Engineer: The target is a ferric uptake regulator family protein from Peptostreptococcaceae: MKNCDNIQELSDFLMKHNIKPSFQRIKILQRLGSKKDHPTVNQIYTDLVEQIPSLSKTTVYNTLNLFIKEGVARSINADTSESRYDLITSSHGHFLCNKCGNIYDFDITDNINFDFLSKQGNEITSLDITIRGICKNCTDKK

The starting antibody Fv, numbered sequentially along each chain, is: VH: QVQLVQSGAEVKKPGASVKVSCKASGYTFTGYNMHWVRQAPGQGLEWMGYIDPEDGTTKYNEKFKGKATMTSDTSASTAYMELSSLRSDDTAVYYCARYDDGSADFDVYWGQGTTVTVSS VL: DIVMTQSPSTLSASVGDRVTITCKASQSLDYFAAWYQQKPGKAPKLLISDFGYLASGVPSRFSGSGSGTEFTLTISSLQPDDFATYFCQQSTYSPITFGQGTKLEIK

Backbone model:
């Protein structure tokens, strides 16, 4: 997905992933792709409901679940009470700072593999890596 | 199955108020906004606003601010719309409506309507 | 507010006719307008979603088209059950607005 401001490209992307387009689904997809802030259901709803008065929190929740089912999005396992969501664009991991709570993206390198699971006869369908620590900004304040 | 069942018709005098109810069933009441739409006799449809039953947040069409007050009772799965200081031009059918959940059918669910007649 | 203007206001037609109802928005919409059918004493019924899809259970003789500021509802072969009032709706921008309606009458 190259241009998250283009309604037709977003519609075509959803169809490619076996998702029947709707205005609400396109706007939720656009919202996920336009900011790299790892939003919750409530954050997505709040950002969109002023523009789309027919939107409900359940619509956002069901749309995100459909996106996860069809391989468009993923949930991020953090130590918060609400799930956060991200588009699946390429393999990348998340660094969570225990001190400030910020989430940073990083690319997963070819130096790390899990081929031993495949050799045991398992099928790997997704990879989700979260690393917890203290970010540079918090370490520089010592 | 989703059902919205509204209270019965009302006849009121100018200056009175009226409270219309909309009882929801067949879905999780707090997961969806409840919308209100009016239709004056022989006229088209006018969107009045919505309430979010989860936290009581409302959004009103500017035309109806100060006229309409939307509330809900989550324990009864019921939304309410109150009209104050009734005038004869408030005579209309009032509908509650719930929009689709974005999953499959792309449908809008309507109550049967409540006729409010304001006459002197 | 976005004004939705329907034409014609009243349309007389016979069973079997092809009819077209037009809806113009006062500014461009991002996608489609929705279409509703309403019979006397009944709540509106969705026919065509704001993405141009038929709602569940709606016969294929109904279709919606258009983009930008102009949208049409077409009934390819009128049936006796189709005599009703039709409304367009936009929900792209707040507040939600409806067209004034088109009454389809038997000729």
């Amino acid at each position: 997905m190259k241009n998250c401001d283009n309604i037709q490209e977003l519609s075509d992307f959803l169809m490619k992933h076996n998702i029947k387009p709707s205005f609400q689904r396109i706007k939720i997809l656009q919202r996920l792709g336009s900011k790299k802030d790892h939003p919750t259901v409530n954050q997505i709803y709040t950002d969109l409901v002023e523009q789309i008065p027919s939107l409900s929190k359940t619509t956002v929740y069901n749309t995100l679940n459909l996106f996860i089912k069809e391989g468009v999005a993923r949930s991020i396992n953090a130590d918060t009470s609400e799930s956060r969501y991200d588009l699946i664009t390429s393999s990348h991991g998340h660094f969570l700072c225990n001190k400030c709570g910020n989430i940073y993206d990083f690319d997963i390198t070819d130096n790390i593999n899990f081929d031993f699971l495949s050799k045991q006869g398992n099928e790997i369908t997704s990879l989700d890596i979260t690393i917890r620590g203290i970010c540079k900004n918090c370490t520089d304040k010592k | 199955q989703v059902q919205l069942v509204q209270s019965g018709a009302e006849v009121k005098k100018p200056g009175a108020s009226v409270k219309v109810s909309c009882k929801a069933s067949g879905y999780t009441f707090t997961g969806y906004n409840m919308h209100w739409v009016r239709q004056a006799p022989g006229q088209g449809l006018e969107w009045m606003g919505y309430i979010d039953p989860e936290d009581g947040t409302t959004k009103y069409n500017e035309k109806f601010k100060g006229k309409a007050t939307m509330t809900s009772d989550t324990s009864a799965s019921t939304a309410y719309m109150e009209l104050s200081s009734l005038r004869s031009d408030d005579t209309a059918v009032y509908y509650c409506a719930r929009y689709d959940d974005g999953s499959a059918d792309f449908d809008v669910y309507w109550g049967q309507g409540t006729t409010v007649t304001v006459s002197s | 507010d976005i004004v939705m203007t329907q034409s014609p206001s009243t349309l007389s037609a016979s069973v079997g006719d092809r009819v077209t109802i037009t809806c113009k928005a006062s500014q461009s919409l991002d996608y489609f307008a929705a279409w509703y059918q309403q019979k006397p004493g009944k709540a509106p019924k969705l026919l065509i979603s704001d993405f141009g899809y038929l709602a569940s259970g709606v016969p294929s003789r109904f279709s919606g088209s258009g983009s930008g500021t102009e949208f049409t509802l077409t009934i390819s072969s009128l049936q006796p059950d189709d005599f009703a009032t039709y409304f367009c709706q936009q929900s792209t921008y707040s507040p939600i607005t409806f067209g004034q309606g088109t009454k389809l009458e038997i000729k």

Analyst: All structures and binding outcomes here are predictions from a modeled interface, not measurements.

Engineer: VH Y99, in CDR-H3, rests against target S54. What does Y99→N do?

Analyst: It is predicted to impair binding, so the starting design remains the incumbent. The mutant cannot be placed reliably on the target. Asparagine may be too small to fill the ring's space.

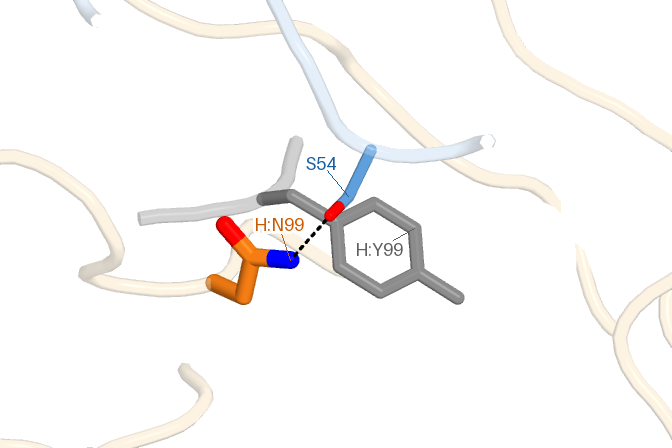
VH Y99→N beside target S54, with the old side chain gray, the new one orange and the target blue. Each close-up shows one of several predicted models, with close polar atoms joined by dashes; the text follows the consensus of the predictions, so the two can differ.

Engineer: In CDR-H1, VH Y32 lies against target S56 and T58. How does Y32→L fare?

Analyst: Predicted affinity is lower, and tyrosine stays. The mutant's position is uncertain, though a flat ring plausibly fits the start of this target helix better than branched leucine.

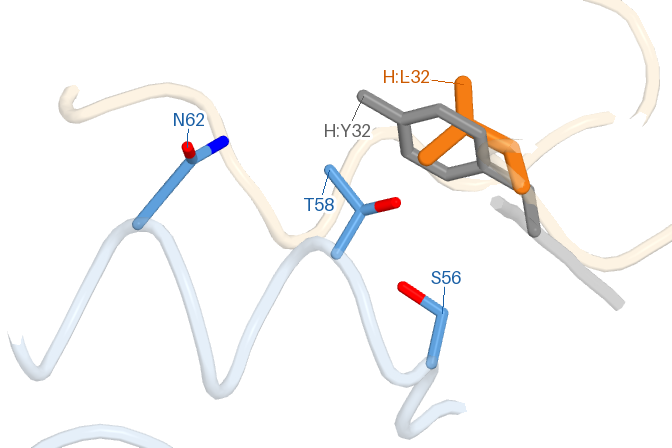
VH Y32→L, laid onto the earlier pose, with target S56, T58 and N62.

Engineer: VL S91, in CDR-L3, only grazes target Q51, I52, P53 and S54. What about S91→L?

Analyst: This mutant is predicted to bind better and becomes the incumbent. Leucine lightly contacts target F23, Q51 and S54, while VL Y31 gains packing against target I26. The larger side chain may fill spare room and settle neighboring loops.

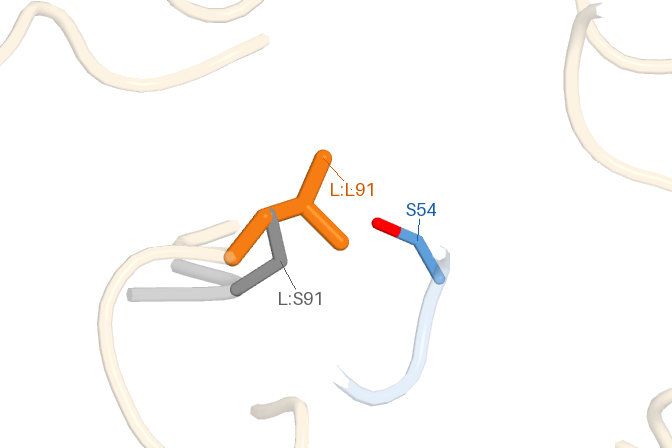
VL S91→L near target S54.

Engineer: VH D100, in CDR-H3, has a backbone hydrogen bond to target T59. What happens with D100→M?

Analyst: It is expected to reduce affinity sharply and is dropped. No dependable pose emerges, so the contacts cannot explain the loss. Aspartate might help shape the loop.

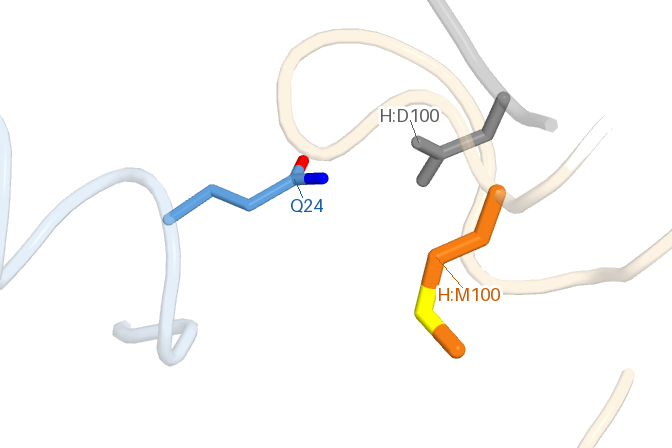
VH D100→M near target Q24.

Engineer: And VH D100→Y, replacing that same aspartate beside target T59?

Analyst: It is predicted to bind worse than the incumbent, so aspartate stays. Tyrosine keeps the backbone bond and packs against target Q24, but VH Y50 loses contact with target V49. Both replacements are bulkier and neutral, suggesting that small size, negative charge or both matter here.

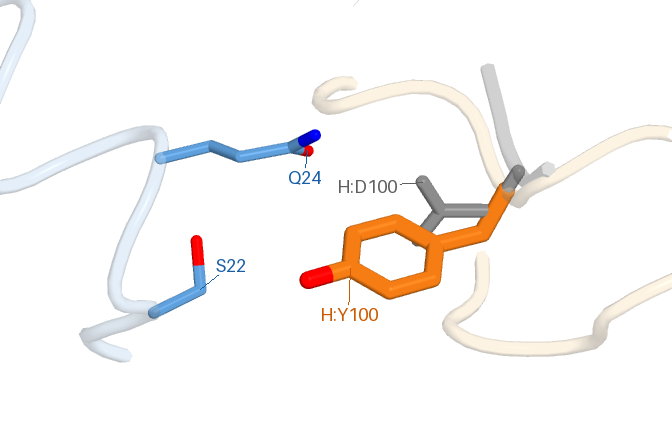
VH D100→Y with target S22 and Q24.

Engineer: Back in CDR-L3, VL L91 skims target F23, Q51 and S54. What does L91→N give?

Analyst: Predicted affinity is about the same, and leucine is retained. Asparagine hydrogen-bonds to target S54. Elsewhere, VH D105 gains a salt bridge with target K20, while VH D101 loses its backbone bond to target N62. Since leucine and asparagine are similar in size, filling space may matter more than polarity.

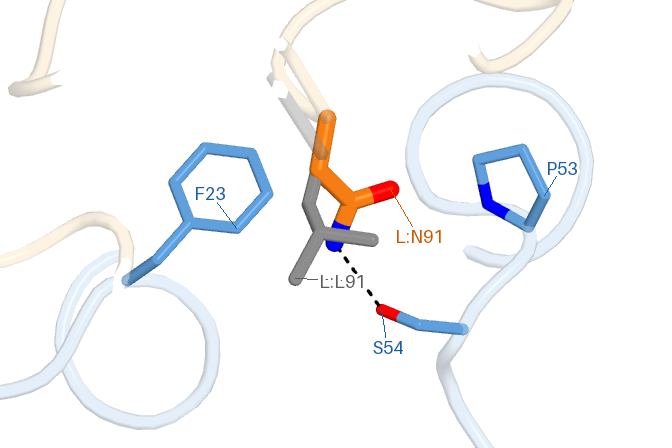
VL L91→N with target F23, P53 and S54.

Engineer: VL D50, in CDR-L2, makes only glancing contact with target F23. How about D50→V?

Analyst: The substitution is predicted to impair binding and is set aside. Valine brushes target S22 and F23, and the antibody shifts. VL F32 gains packing against target F23 and I26, but VH Y50 leaves target V49, and VH D100 and D101 lose their backbone bonds to target T59 and N62. The new hydrophobic contacts apparently cannot repay those losses.

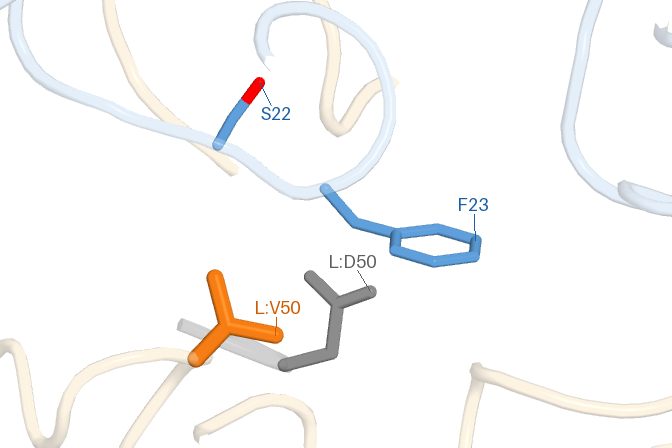
VL D50→V with target S22 and F23.

Engineer: VH F106, in CDR-H3, sits against target K20 and S22. What follows from F106→K?

Analyst: Predicted binding is essentially unchanged, so the incumbent stands. Lysine just reaches target Q24, which suggests that the ring's packing contributes little.

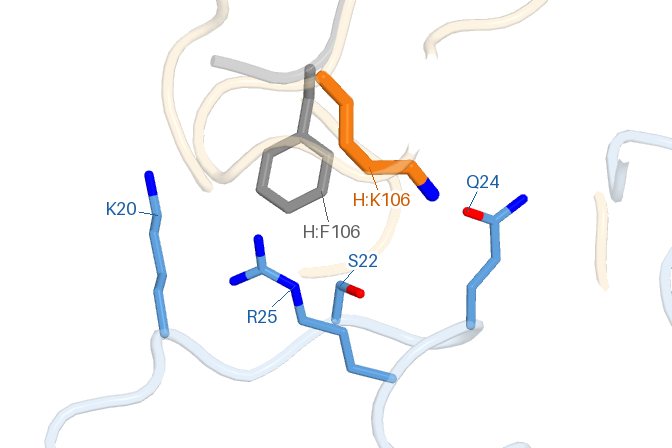
VH F106→K with target K20, S22, Q24 and R25.

Engineer: VH N33, in CDR-H1, hydrogen-bonds to target Y45 and the backbone of target L55. What does N33→M do?

Analyst: This mutant is predicted to bind worse, and asparagine stays. Methionine leans on target S56 but does not replace those bonds. Also lost are the VH D52 salt bridge to target K57, VH Y50 packing against target V49 and the VH D100 backbone bond to target T59. The short amide probably helps align the surrounding loops.

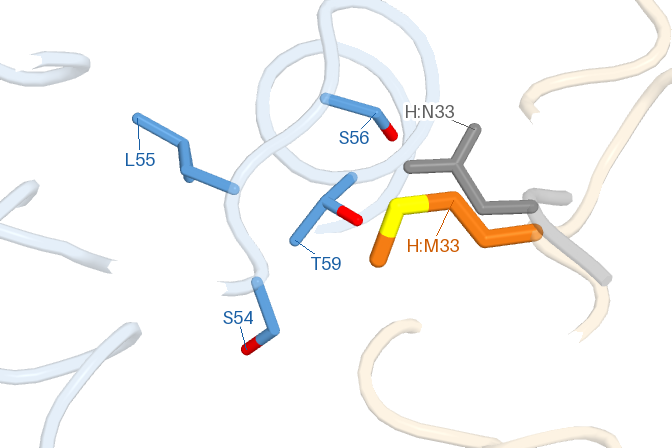
VH N33→M, with the old binder laid onto the new pose, beside target S54, L55, S56 and T59.

Engineer: In CDR-H2, VH E54 forms a salt bridge with target K57. And with E54→D?

Analyst: Expected affinity holds steady, and glutamate is kept. Aspartate makes the same bridge, presumably because the flexible lysine accommodates a shorter partner.

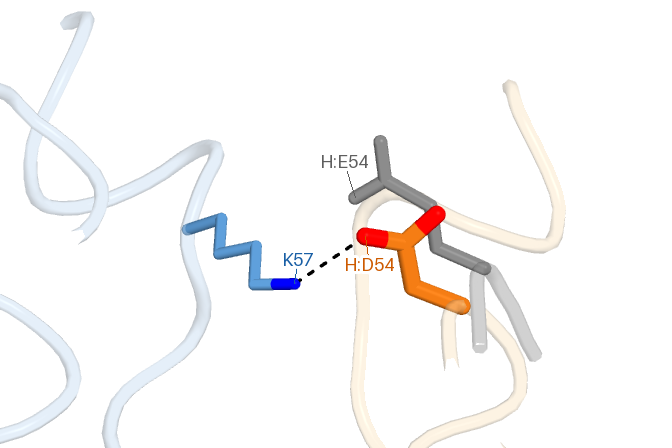
VH E54→D beside target K57.

Engineer: VH A104, in CDR-H3, is at the edge of contact with target K20 and R25. How does A104→D compare?

Analyst: It is expected to enhance affinity, and the mutant takes over as incumbent. Aspartate packs against target K20 and forms a salt bridge with target R25, although VL Y31 loses contact with target I26. Placing a negative charge beside this basic patch likely explains the gain.

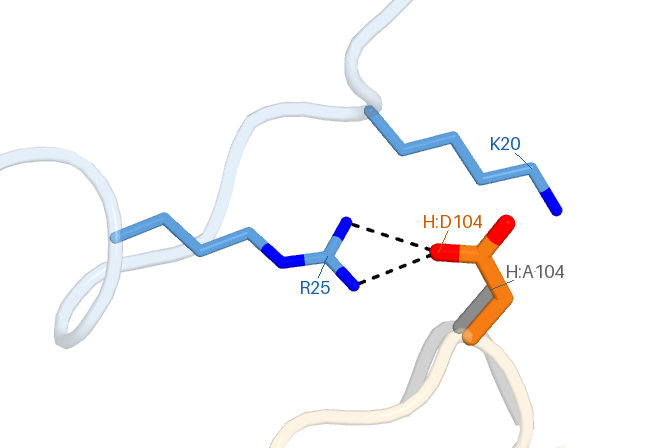
VH A104→D with target K20 and R25.

Engineer: VL Y53, in CDR-L2, lies against target K20 and P21 and hydrogen-bonds to that proline's backbone. What about Y53→R?

Analyst: There is no appreciable change in predicted affinity, so tyrosine remains. Arginine preserves the backbone bond and the packing against target K20, but brings positive charge near target R25. VH D104 also stops packing against target K20. The preserved contacts may be enough to make arginine tolerable.

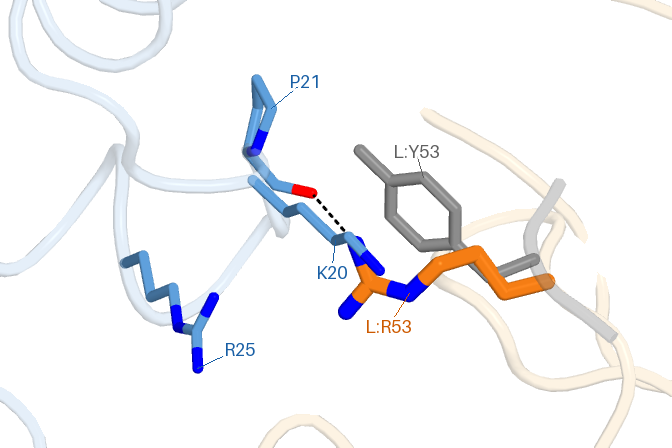
VL Y53→R with target K20, P21 and R25.

Engineer: Returning to VH Y99 and its packing against target S54, what does Y99→K do?

Analyst: Predicted affinity is much lower, and the incumbent is unchanged. Lysine finds no stable target partner, and the antibody moves. VH G31 trades its bonds with target T58 for one to target N62, VH Y32 loses contact with target S56, and VH N33 gains bonds to target S54 and S56. Together with the asparagine mutant, this suggests that the ring supports the interface in a way these nonaromatic, polar side chains cannot.

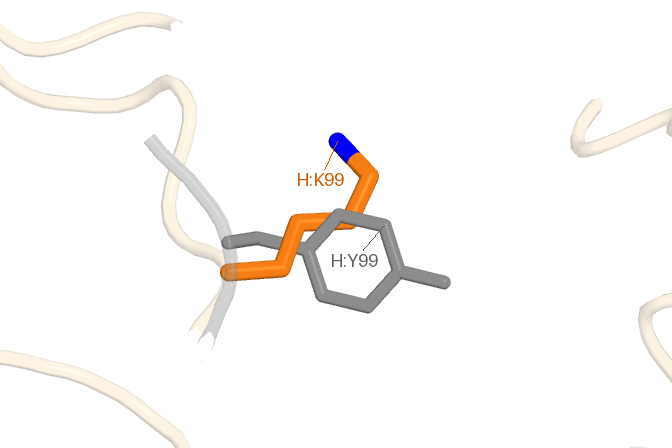
VH Y99→K, with the old binder laid onto the new pose and no target residue near enough to draw.

Engineer: VL Y93, in CDR-L3, has no consistent contact with the target. What happens with Y93→S?

Analyst: It is predicted to improve binding and is carried forward. Serine only brushes target Q51 and P53, but VL Y31 gains a hydrogen bond to target Q8, and VL F32 now packs against target I7 and F23. VH D100 and D101 lose their backbone bonds to target T59 and N62, and VH F106 leaves target S22. The benefit is probably indirect, with the smaller residue letting CDR-L1 settle against the target.

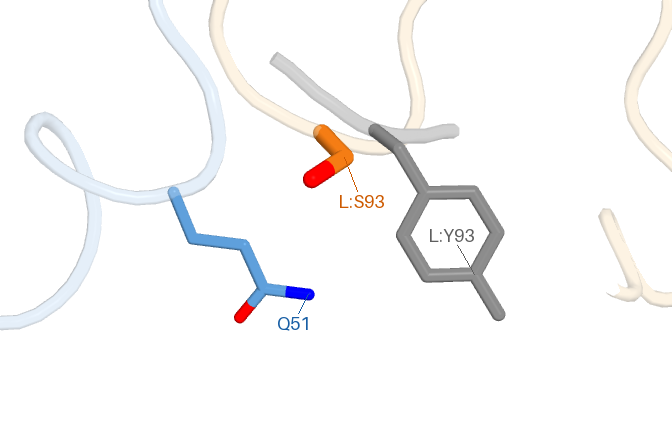
VL Y93→S near target Q51.

Engineer: Which design is best overall?

Analyst: The one combining VL S91→L + VH A104→D + VL Y93→S. It is predicted to bind far better than the start, with a confidently modeled interface. Its sequence is: VH: QVQLVQSGAEVKKPGASVKVSCKASGYTFTGYNMHWVRQAPGQGLEWMGYIDPEDGTTKYNEKFKGKATMTSDTSASTAYMELSSLRSDDTAVYYCARYDDGSDDFDVYWGQGTTVTVSS VL: DIVMTQSPSTLSASVGDRVTITCKASQSLDYFAAWYQQKPGKAPKLLISDFGYLASGVPSRFSGSGSGTEFTLTISSLQPDDFATYFCQQLTSSPITFGQGTKLEIK

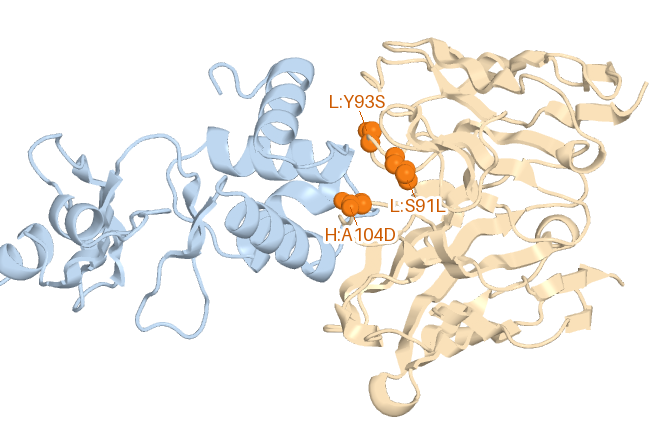
The whole final complex, with the target pale blue, the binder pale orange and the side chains that differ from the start as orange spheres.

Engineer: What does this target want from a binder?

Analyst: Along target P53 to T58, the predictions favor aromatic rings at VH 32 and 99, a hydrogen-bonding amide at VH 33, and either acid at VH 54 facing target K57. They also favor aspartate at VH 100 and at VH 104, where it meets target K20 and R25. In CDR-L3 they prefer a medium-sized side chain at VL 91 and a small one at VL 93, with the rings of VL Y31 and F32 covering the target patch around I7 and F23. VH 106 and VL 53 appear more tolerant.

The predictions argue against asparagine or lysine at VH 99, bulky neutral residues at VH 100, and aliphatic replacements at VH 32, VH 33 or VL 50. Extra hydrophobic contact is not expected to help merely because it is there, especially when it displaces contacts elsewhere.